Researcher: The target is an Mce protein from Mycolicibacter.

Target sequence: MLLLLAAGLVAAGFVGLRDHVASQALARDNAEAIAAAKECVVATQAPDGRDIALAQQKILNCTTGEFRTQVALYAEMFVHAYQAAKVHAELTEMGAAVERNNPDGSVDALVAFRVKIDNIETQGKEVGYRLRARMVREDGQYRIAKLDQVAR

Starting binder sequence: DRRRRIRRQLRRLRRQFRRAMRRAIARVRRARRRRRRRRDDDDEADALAQIVHIFMEDFFKFQELYDQL

Modelled complex:
């Protein structure tokens, strides 16, 4: 009896250690996906209208697939509007979490944030958004392949 | 044939987006010109928020329609 209990504890300890290492690798991948999602959401939702070319480049660099094609069609008009209206936008209270790790290696991330809109003469107005981003790993980095607005 | 109808709808949606964005920019500019202390800040903030709202609403509608191609 005592030897079986000892063997059981050792086996449980080994399985726990193995699961811990695998969990750490998954956590690193998810953290990369989340960081990329946050950065890309900032680029697409609060571009800096003071440098239109850089803003457009950031959007294209962090997106992929059909989503990139769709975003490219709208990005110029959106960044131009920010410039023309002199929009100062800051993302505040941004949080993100992995909703799902997909079998193909992509990651669905939920990103919640508030946009604070400031200018020289205006106190900020805050608007909250919740997005679902499908992150696809491409050339060693995660990019947004799909972005949906979700209801609270 | 179906693709042609969807492409026409996409072009219409882009024109609507462009027009709505122009109107929102004009609204911001008018609010800035009419600024009276305190009260005009709320009107300007609302107009600025409308620019973000137009993008969020119309871009995702465009995305859904485009995915049907």
């Amino acid at each position: 009896m005592l030897l079986l209990l000892a063997a059981g504890l050792v086996a449980a300890g080994f399985v726990g250690l193995r699961d811990h290492v695998a969990s750490q690798a998954l956590a690193r991948d998810n953290a990369e996906a989340i960081a990329a999602a946050k950065e890309c959401v900032v680029a697409t939702q609060a571009p800096d209208g003071r440098d239109i070319a850089l803003a457009q480049q950031k959007i294209l660099n962090c997106t992929t697939g059909e989503f990139r094609t769709q975003v490219a069609l709208y990005a110029e008009m959106f960044v131009h509007a920010y410039q023309a209206a002199k929009v100062h936008a800051e993302l505040t209270e941004m949080g993100a979490a992995v909703e799902r790790n997909n079998p193909d290696g992509s990651v669905d991330a939920l990103v919640a944030f508030r946009v604070k809109i400031d200018n020289i003469e205006t106190q900020g107005k805050e608007v909250g958004y919740r997005l679902r981003a499908r992150m696809v790993r491409e050339d060693g980095q995660y990019r947004i392949a799909k972005l949906d607005q979700v209801a609270r | 044939d179906r693709r042609r109808r969807i492409r026409r709808q996409l072009r219409r949606l882009r024109r609507q987006f462009r027009r709505a964005m122009r109107r929102a920019i004009a609204r911001v500019r008018r609010a800035r010109r009419r600024r009276r202390r305190r009260r005009d800040d709320d009107d300007e903030a609302d107009a600025l928020a409308q620019i973000v709202h137009i993008f969020m609403e119309d871009f995702f509608k465009f995305q859904e329609l485009y995915d049907q191609l």

Modeller: All the complexes are computed models, so structures and binding outcomes alike are predictions rather than measurements.

Researcher: What does I25→L/F62→V do, with one mutation in each of the binder's helices?

Modeller: Predicted binding is reduced. In the starting design, I25 rests against target A81 and A84, and F62 against target L73 and Y74. Leucine moves the branch point, while valine gives up an aromatic ring. The mutant has no reliable pose, so its contacts cannot tell us which matters. The starting design remains the template, the best so far, on which each mutant is built.

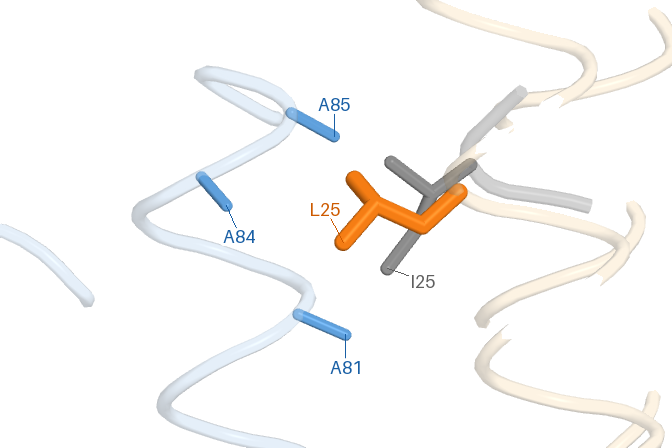
I25→L near target A81, A84 and A85, with the old side chain gray, the new one orange and target residues blue. The close-ups each come from a single predicted structure, whose polar contacts are dashed; only those that persist from model to model count as bonds in the text.

Researcher: What about R18→M/F62→P, in the first and second helices respectively?

Modeller: The predicted effect is negative, and again the binder's placement is uncertain. In the template, R18 lies against target M77. Proline at 62 removes the ring that meets target L73 and Y74, and it cannot donate a helical backbone hydrogen bond. That makes it a plausible cause, though it is not isolated here.

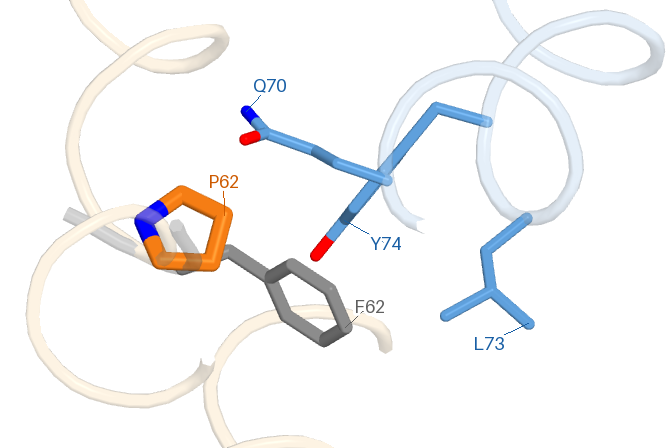
F62→P with target Q70, L73 and Y74.

Researcher: And R18→S by itself?

Modeller: Predicted binding is essentially unchanged. Serine only grazes target M77, where arginine packed against it, which suggests that this contact contributes little. The template keeps R18.

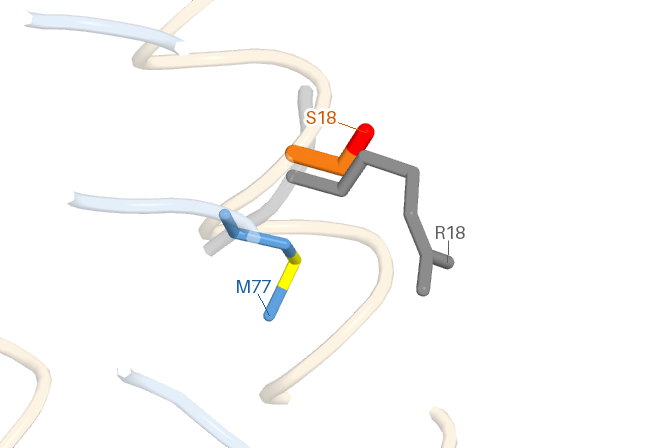
R18→S beside target M77.

Researcher: How does A49→V, in the second helix, fare?

Modeller: It gives a large predicted gain and becomes the template. Both alanine and valine touch target K125, but the bulkier valine may cover more of the lysine's hydrocarbon stem. Elsewhere, binder M21 picks up target M77, while binder L48 leaves target I117. These modest changes do not fully explain the size of the gain.

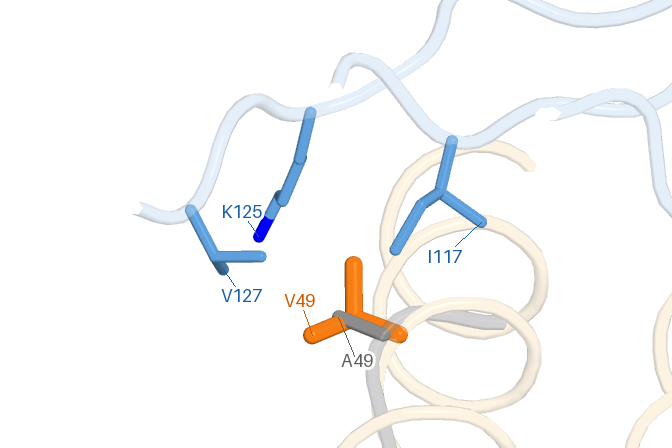
A49→V with target I117, K125 and V127.

Researcher: With V49 in place, what happens with I51→V/M56→E in the same helix?

Modeller: Predicted binding is greatly reduced. I51 touches target F78 and Y82, whereas the shorter valine reaches only Y82. At 56, glutamate keeps methionine's contact with target Y129 but loses target Q45. Putting a charge where a nonpolar chain packed could be costly, but the pair cannot be separated. The template stands.

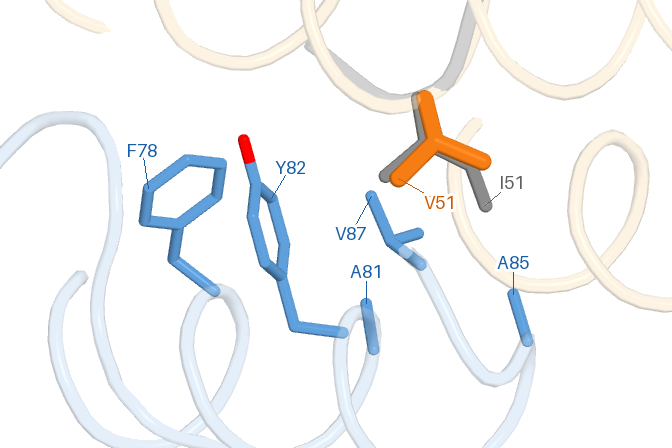
I51→V with target F78, A81, Y82, A85 and V87.

Researcher: What does F55→A do, midway along the second helix?

Modeller: The predicted effect is negative, so F55 stays. Alanine still touches target F78, as phenylalanine did, but a methyl group presumably covers much less of that aromatic surface. Binder M21 also loses its contact with target M77.

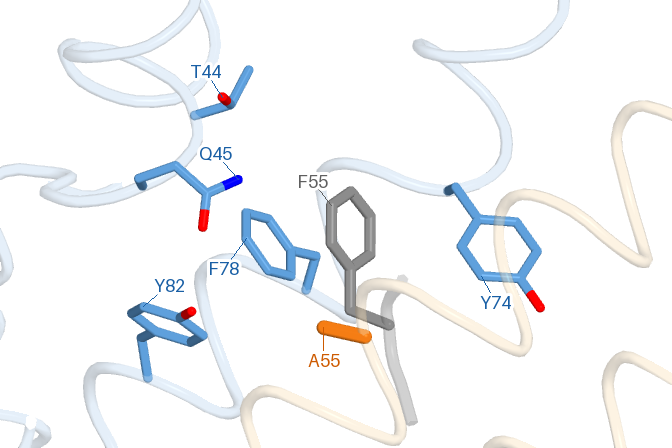
F55→A with target T44, Q45, Y74, F78 and Y82.

Researcher: How about R14→V in the first helix together with I51→T?

Modeller: That is a large predicted loss, with no dependable pose to inspect. In the template, R14 only brushes target L73 and Y74, while I51 sits against target F78 and Y82. Threonine would bring a hydroxyl into that aromatic patch, and both new residues are mediocre helix formers. Either mutation could contribute, and neither is kept.

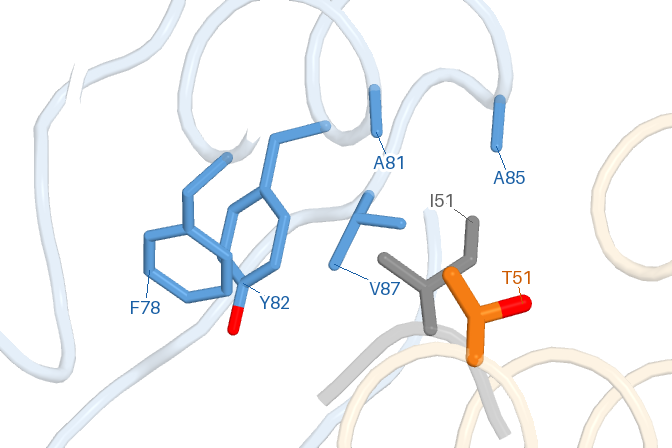
I51→T with target F78, A81, Y82, A85 and V87.

Researcher: And Q63→G, toward the end of the second helix?

Modeller: Predicted binding is sharply reduced, and Q63 is retained. Glutamine packs against target F67 and Q70 and hydrogen-bonds to the backbone of target L147. Glycine offers only a backbone hydrogen bond to Q70. The missing side chain and a more flexible helix probably both count against it.

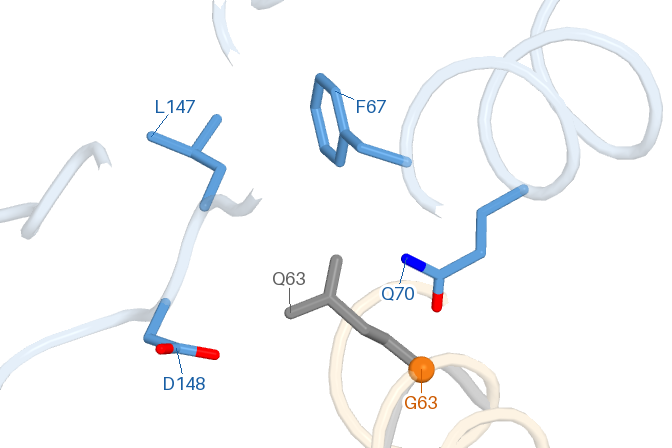
Q63→G with target F67, Q70, L147 and D148.

Researcher: What comes of F17→Y, in the first helix, combined with I51→V?

Modeller: Predicted binding is greatly improved, and this mutant becomes the template. F17 lay against target Y74 and M77. Tyrosine packs on M77 and F78 and adds a hydrogen bond to the M77 backbone. Position 51 trades target F78 for A85 while keeping Y82. The pose shifts too, bringing binder I25 onto target A85 and binder L48 back to target I117.

A ring that both packs and hydrogen-bonds is an attractive explanation, but neither mutation is tested alone. The result does show that V51 is compatible with good predicted binding, so its earlier loss may reflect M56→E or the different context.

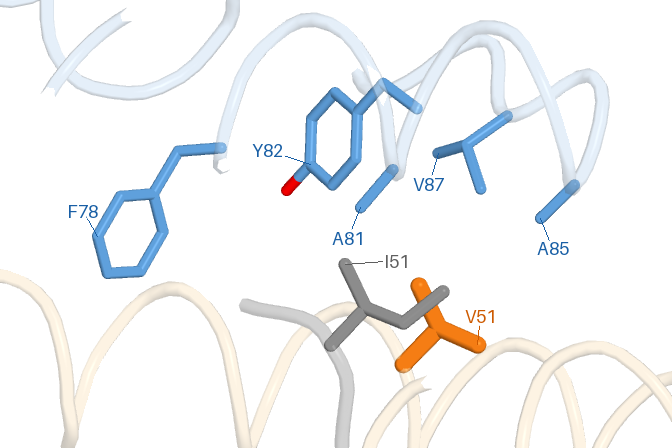
I51→V among target F78, A81, Y82, A85 and V87.

Researcher: On this template, with Y17, V49 and V51, what does E44→Y/A45→I do near the start of the second helix?

Modeller: The predicted effect is strongly negative, so both are dropped. E44 has no stable partner on the target, and tyrosine reaches target D118. Position 45 switches from target I120 to K125. Meanwhile, binder V51 loses target Y82 and binder V52 loses target V115, so the added bulk may unsettle packing farther along the helix.

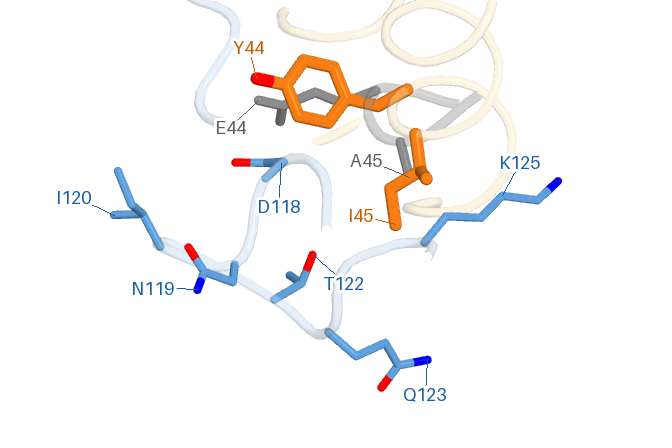
E44→Y/A45→I with target D118, N119, I120, T122, Q123 and K125.

Researcher: What about R35→F in the first helix with D41→E in the connecting loop?

Modeller: The pair brings a large predicted loss and leaves the pose unresolved. Neither R35 nor D41 consistently touches the target in the template, so lost contacts do not explain it. An effect on the turn between the binder's helices is possible. The template stays as it is.

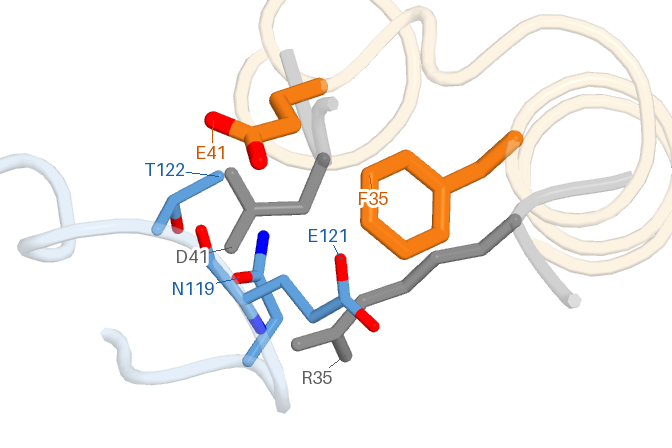
R35→F/D41→E with target N119, E121 and T122.

Researcher: How does F55→A behave on the present template?

Modeller: Predicted binding is reduced again, this time greatly. F55 now nestles among target Q45, P47, F78 and Y82, and alanine retains only F78. The pose moves, with binder Y17 losing target F78 and binder I25 losing target A81 and A85. The ring appears to help seat both helices, which could explain why removing it costs more here. F55 stays.

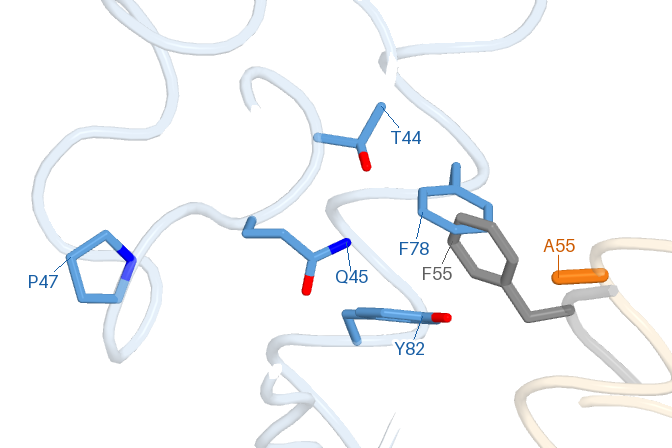
F55→A with target T44, Q45, P47, F78 and Y82.

Researcher: And H53→E/Q63→G, both in the second helix?

Modeller: A large loss is predicted, so neither carries forward. Histidine and glutamate at 53 both just skim target Y129. Q63, however, packs on target F67 and hydrogen-bonds to target Q70 and Y74, whereas glycine hardly reaches Q70. Given its earlier result alone, Q63→G is the likelier cause.

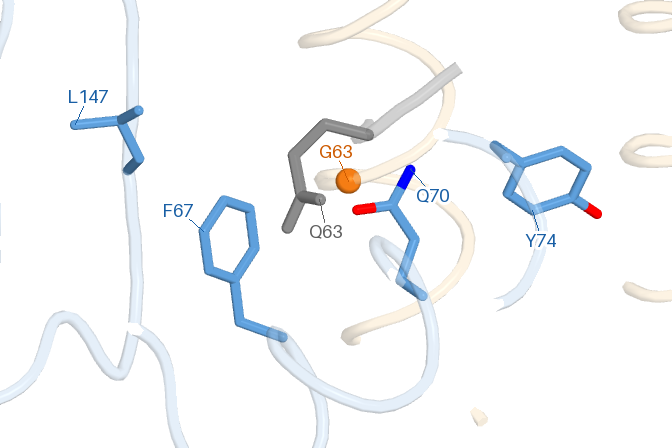
Q63→G with target F67, Q70, Y74 and L147.

Researcher: What does R4→E do, near the binder's N terminus?

Modeller: Its predicted effect is negative, and R4 is kept. Neither side chain makes a lasting contact with the target. Farther off, binder V52 loses target V115, binder M56 loses target F113, and binder Q63 loses its hydrogen bond to target Y74. The charge reversal may act indirectly, but the contacts do not show how.

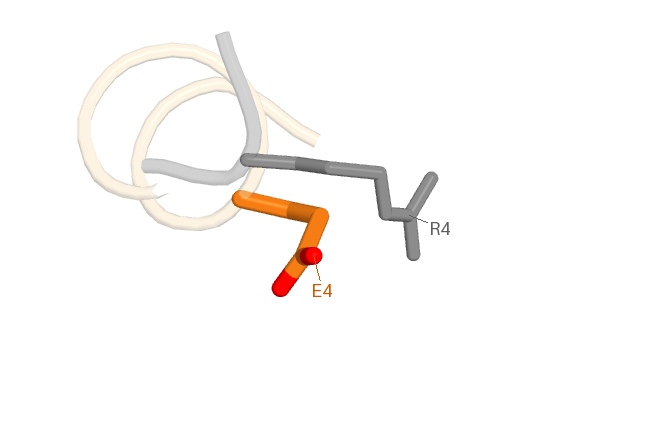
R4→E, with no target residue close enough to be drawn.

Researcher: How does V49→I/F59→Y fare in the second helix?

Modeller: Predicted binding is much reduced. V49 now only grazes target I117, and isoleucine packs on target K125. F59 fits against target V71, Y74 and F78, but tyrosine loses Y74, and binder Q63 loses its hydrogen bond to target Q70. The hydroxyl may suit this largely nonpolar site poorly, although I49 could share responsibility. The template is unaltered.

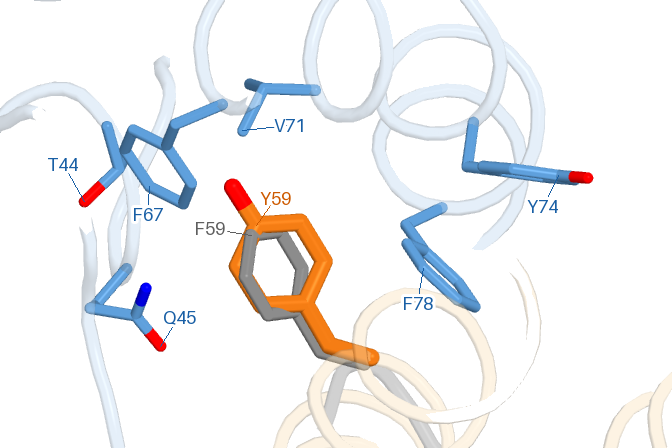
F59→Y with target T44, Q45, F67, V71, Y74 and F78.

Researcher: What happens with E44→Y alone?

Modeller: It yields a large predicted loss, so the earlier pair's result need not depend on A45→I. Neither glutamate nor tyrosine holds a steady contact here, yet binder V52, M56 and F60 lose target V115, F113 and Q45, respectively. A negative charge often stabilizes the start of a helix, which might be why the predictions favor E44, though the local contacts give no answer. E44 remains.

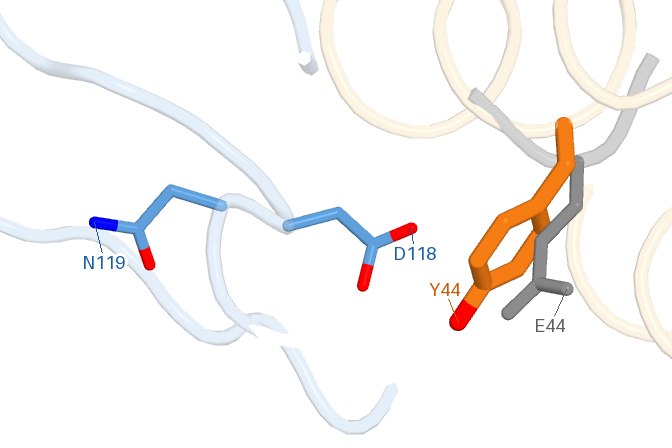
E44→Y with target D118 and N119.

Researcher: And F59→M?

Modeller: The predicted effect is strongly negative, leaving F59 in place. Methionine makes only glancing contact with target Q45, V71 and L147, in place of the ring's packing against V71, Y74 and F78. Binder L48 also loses target I117. Together with the tyrosine mutant, this suggests that the site prefers a flat, wholly nonpolar ring.

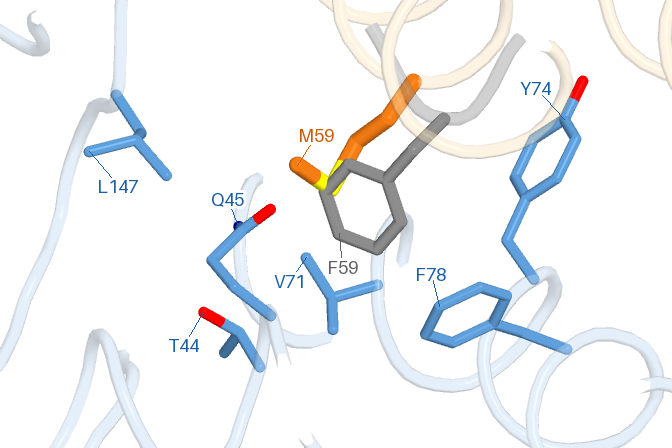
F59→M with target T44, Q45, V71, Y74, F78 and L147.

Researcher: What about R35→F/F55→A?

Modeller: Predicted binding is greatly reduced, and the template holds. Position 35 has no consistent target contact with either side chain. A55 again keeps target F78 but gives up Q45, P47 and Y82, and binder Y17 loses its hydrogen bond to target M77. F55→A alone already causes a large predicted loss, so this says little about F35.

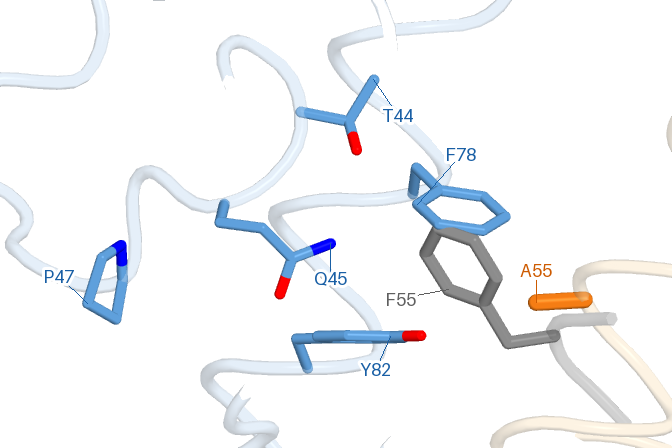
F55→A among target T44, Q45, P47, F78 and Y82.

Researcher: What does L48→I do, early in the second helix?

Modeller: Predicted binding is about the same. Isoleucine keeps leucine's contact with target I117 and adds target I120 without a clear benefit. This patch seems to accept either branched nonpolar shape, and L48 stays.

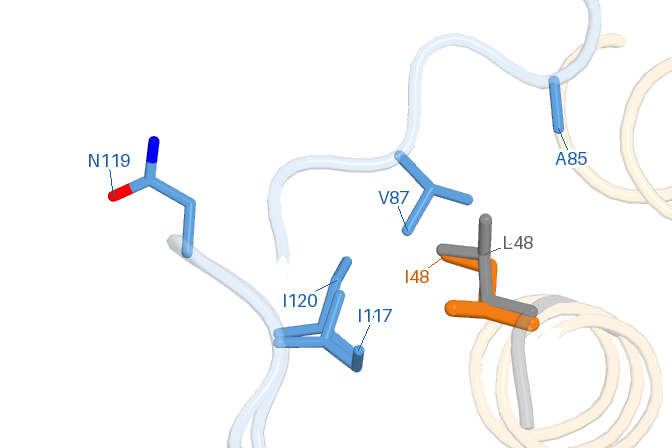
L48→I with target A85, V87, I117, N119 and I120.

Researcher: Which design is best overall?

Modeller: The one carrying F17→Y/A49→V/I51→V. Its predicted binding is greatly improved over the start, and its interface is modelled with confidence.

Final binder sequence: DRRRRIRRQLRRLRRQYRRAMRRAIARVRRARRRRRRRRDDDDEADALVQVVHIFMEDFFKFQELYDQL

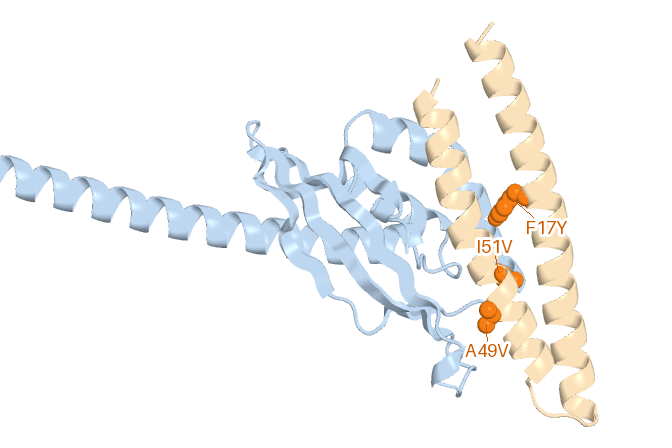
The final complex, with the target pale blue, the binder pale orange and side chains that differ from the start as orange spheres.

Researcher: What does this target want from a binder?

Modeller: The predictions favor a nonpolar face on the binder's second helix, with phenylalanine at 55 against target Q45, P47, F78 and Y82, and at 59 against target V71, Y74 and F78. Beside them, they favor glutamine at 63, hydrogen-bonding to target Q70 and Y74. Binder V52, M56, F60 and F62 extend this face, though none is tested alone. Valine is preferred to alanine at 49, and leucine or isoleucine serves at 48.

On the first helix, they favor tyrosine at 17, meeting target M77 and F78, in combination with valine at 51 against target Y82 and A85. Binder M21 and I25 cover the target's alanine patch around A81, while position 18 tolerates serine.

The predictions argue against shrinking F55 or F59 and against glycine at 63. Less certainly, they disfavor replacing F62 or putting polar side chains at 51 and 56. They also favor keeping R4 and E44, so a residue without steady target contacts is not necessarily free to change.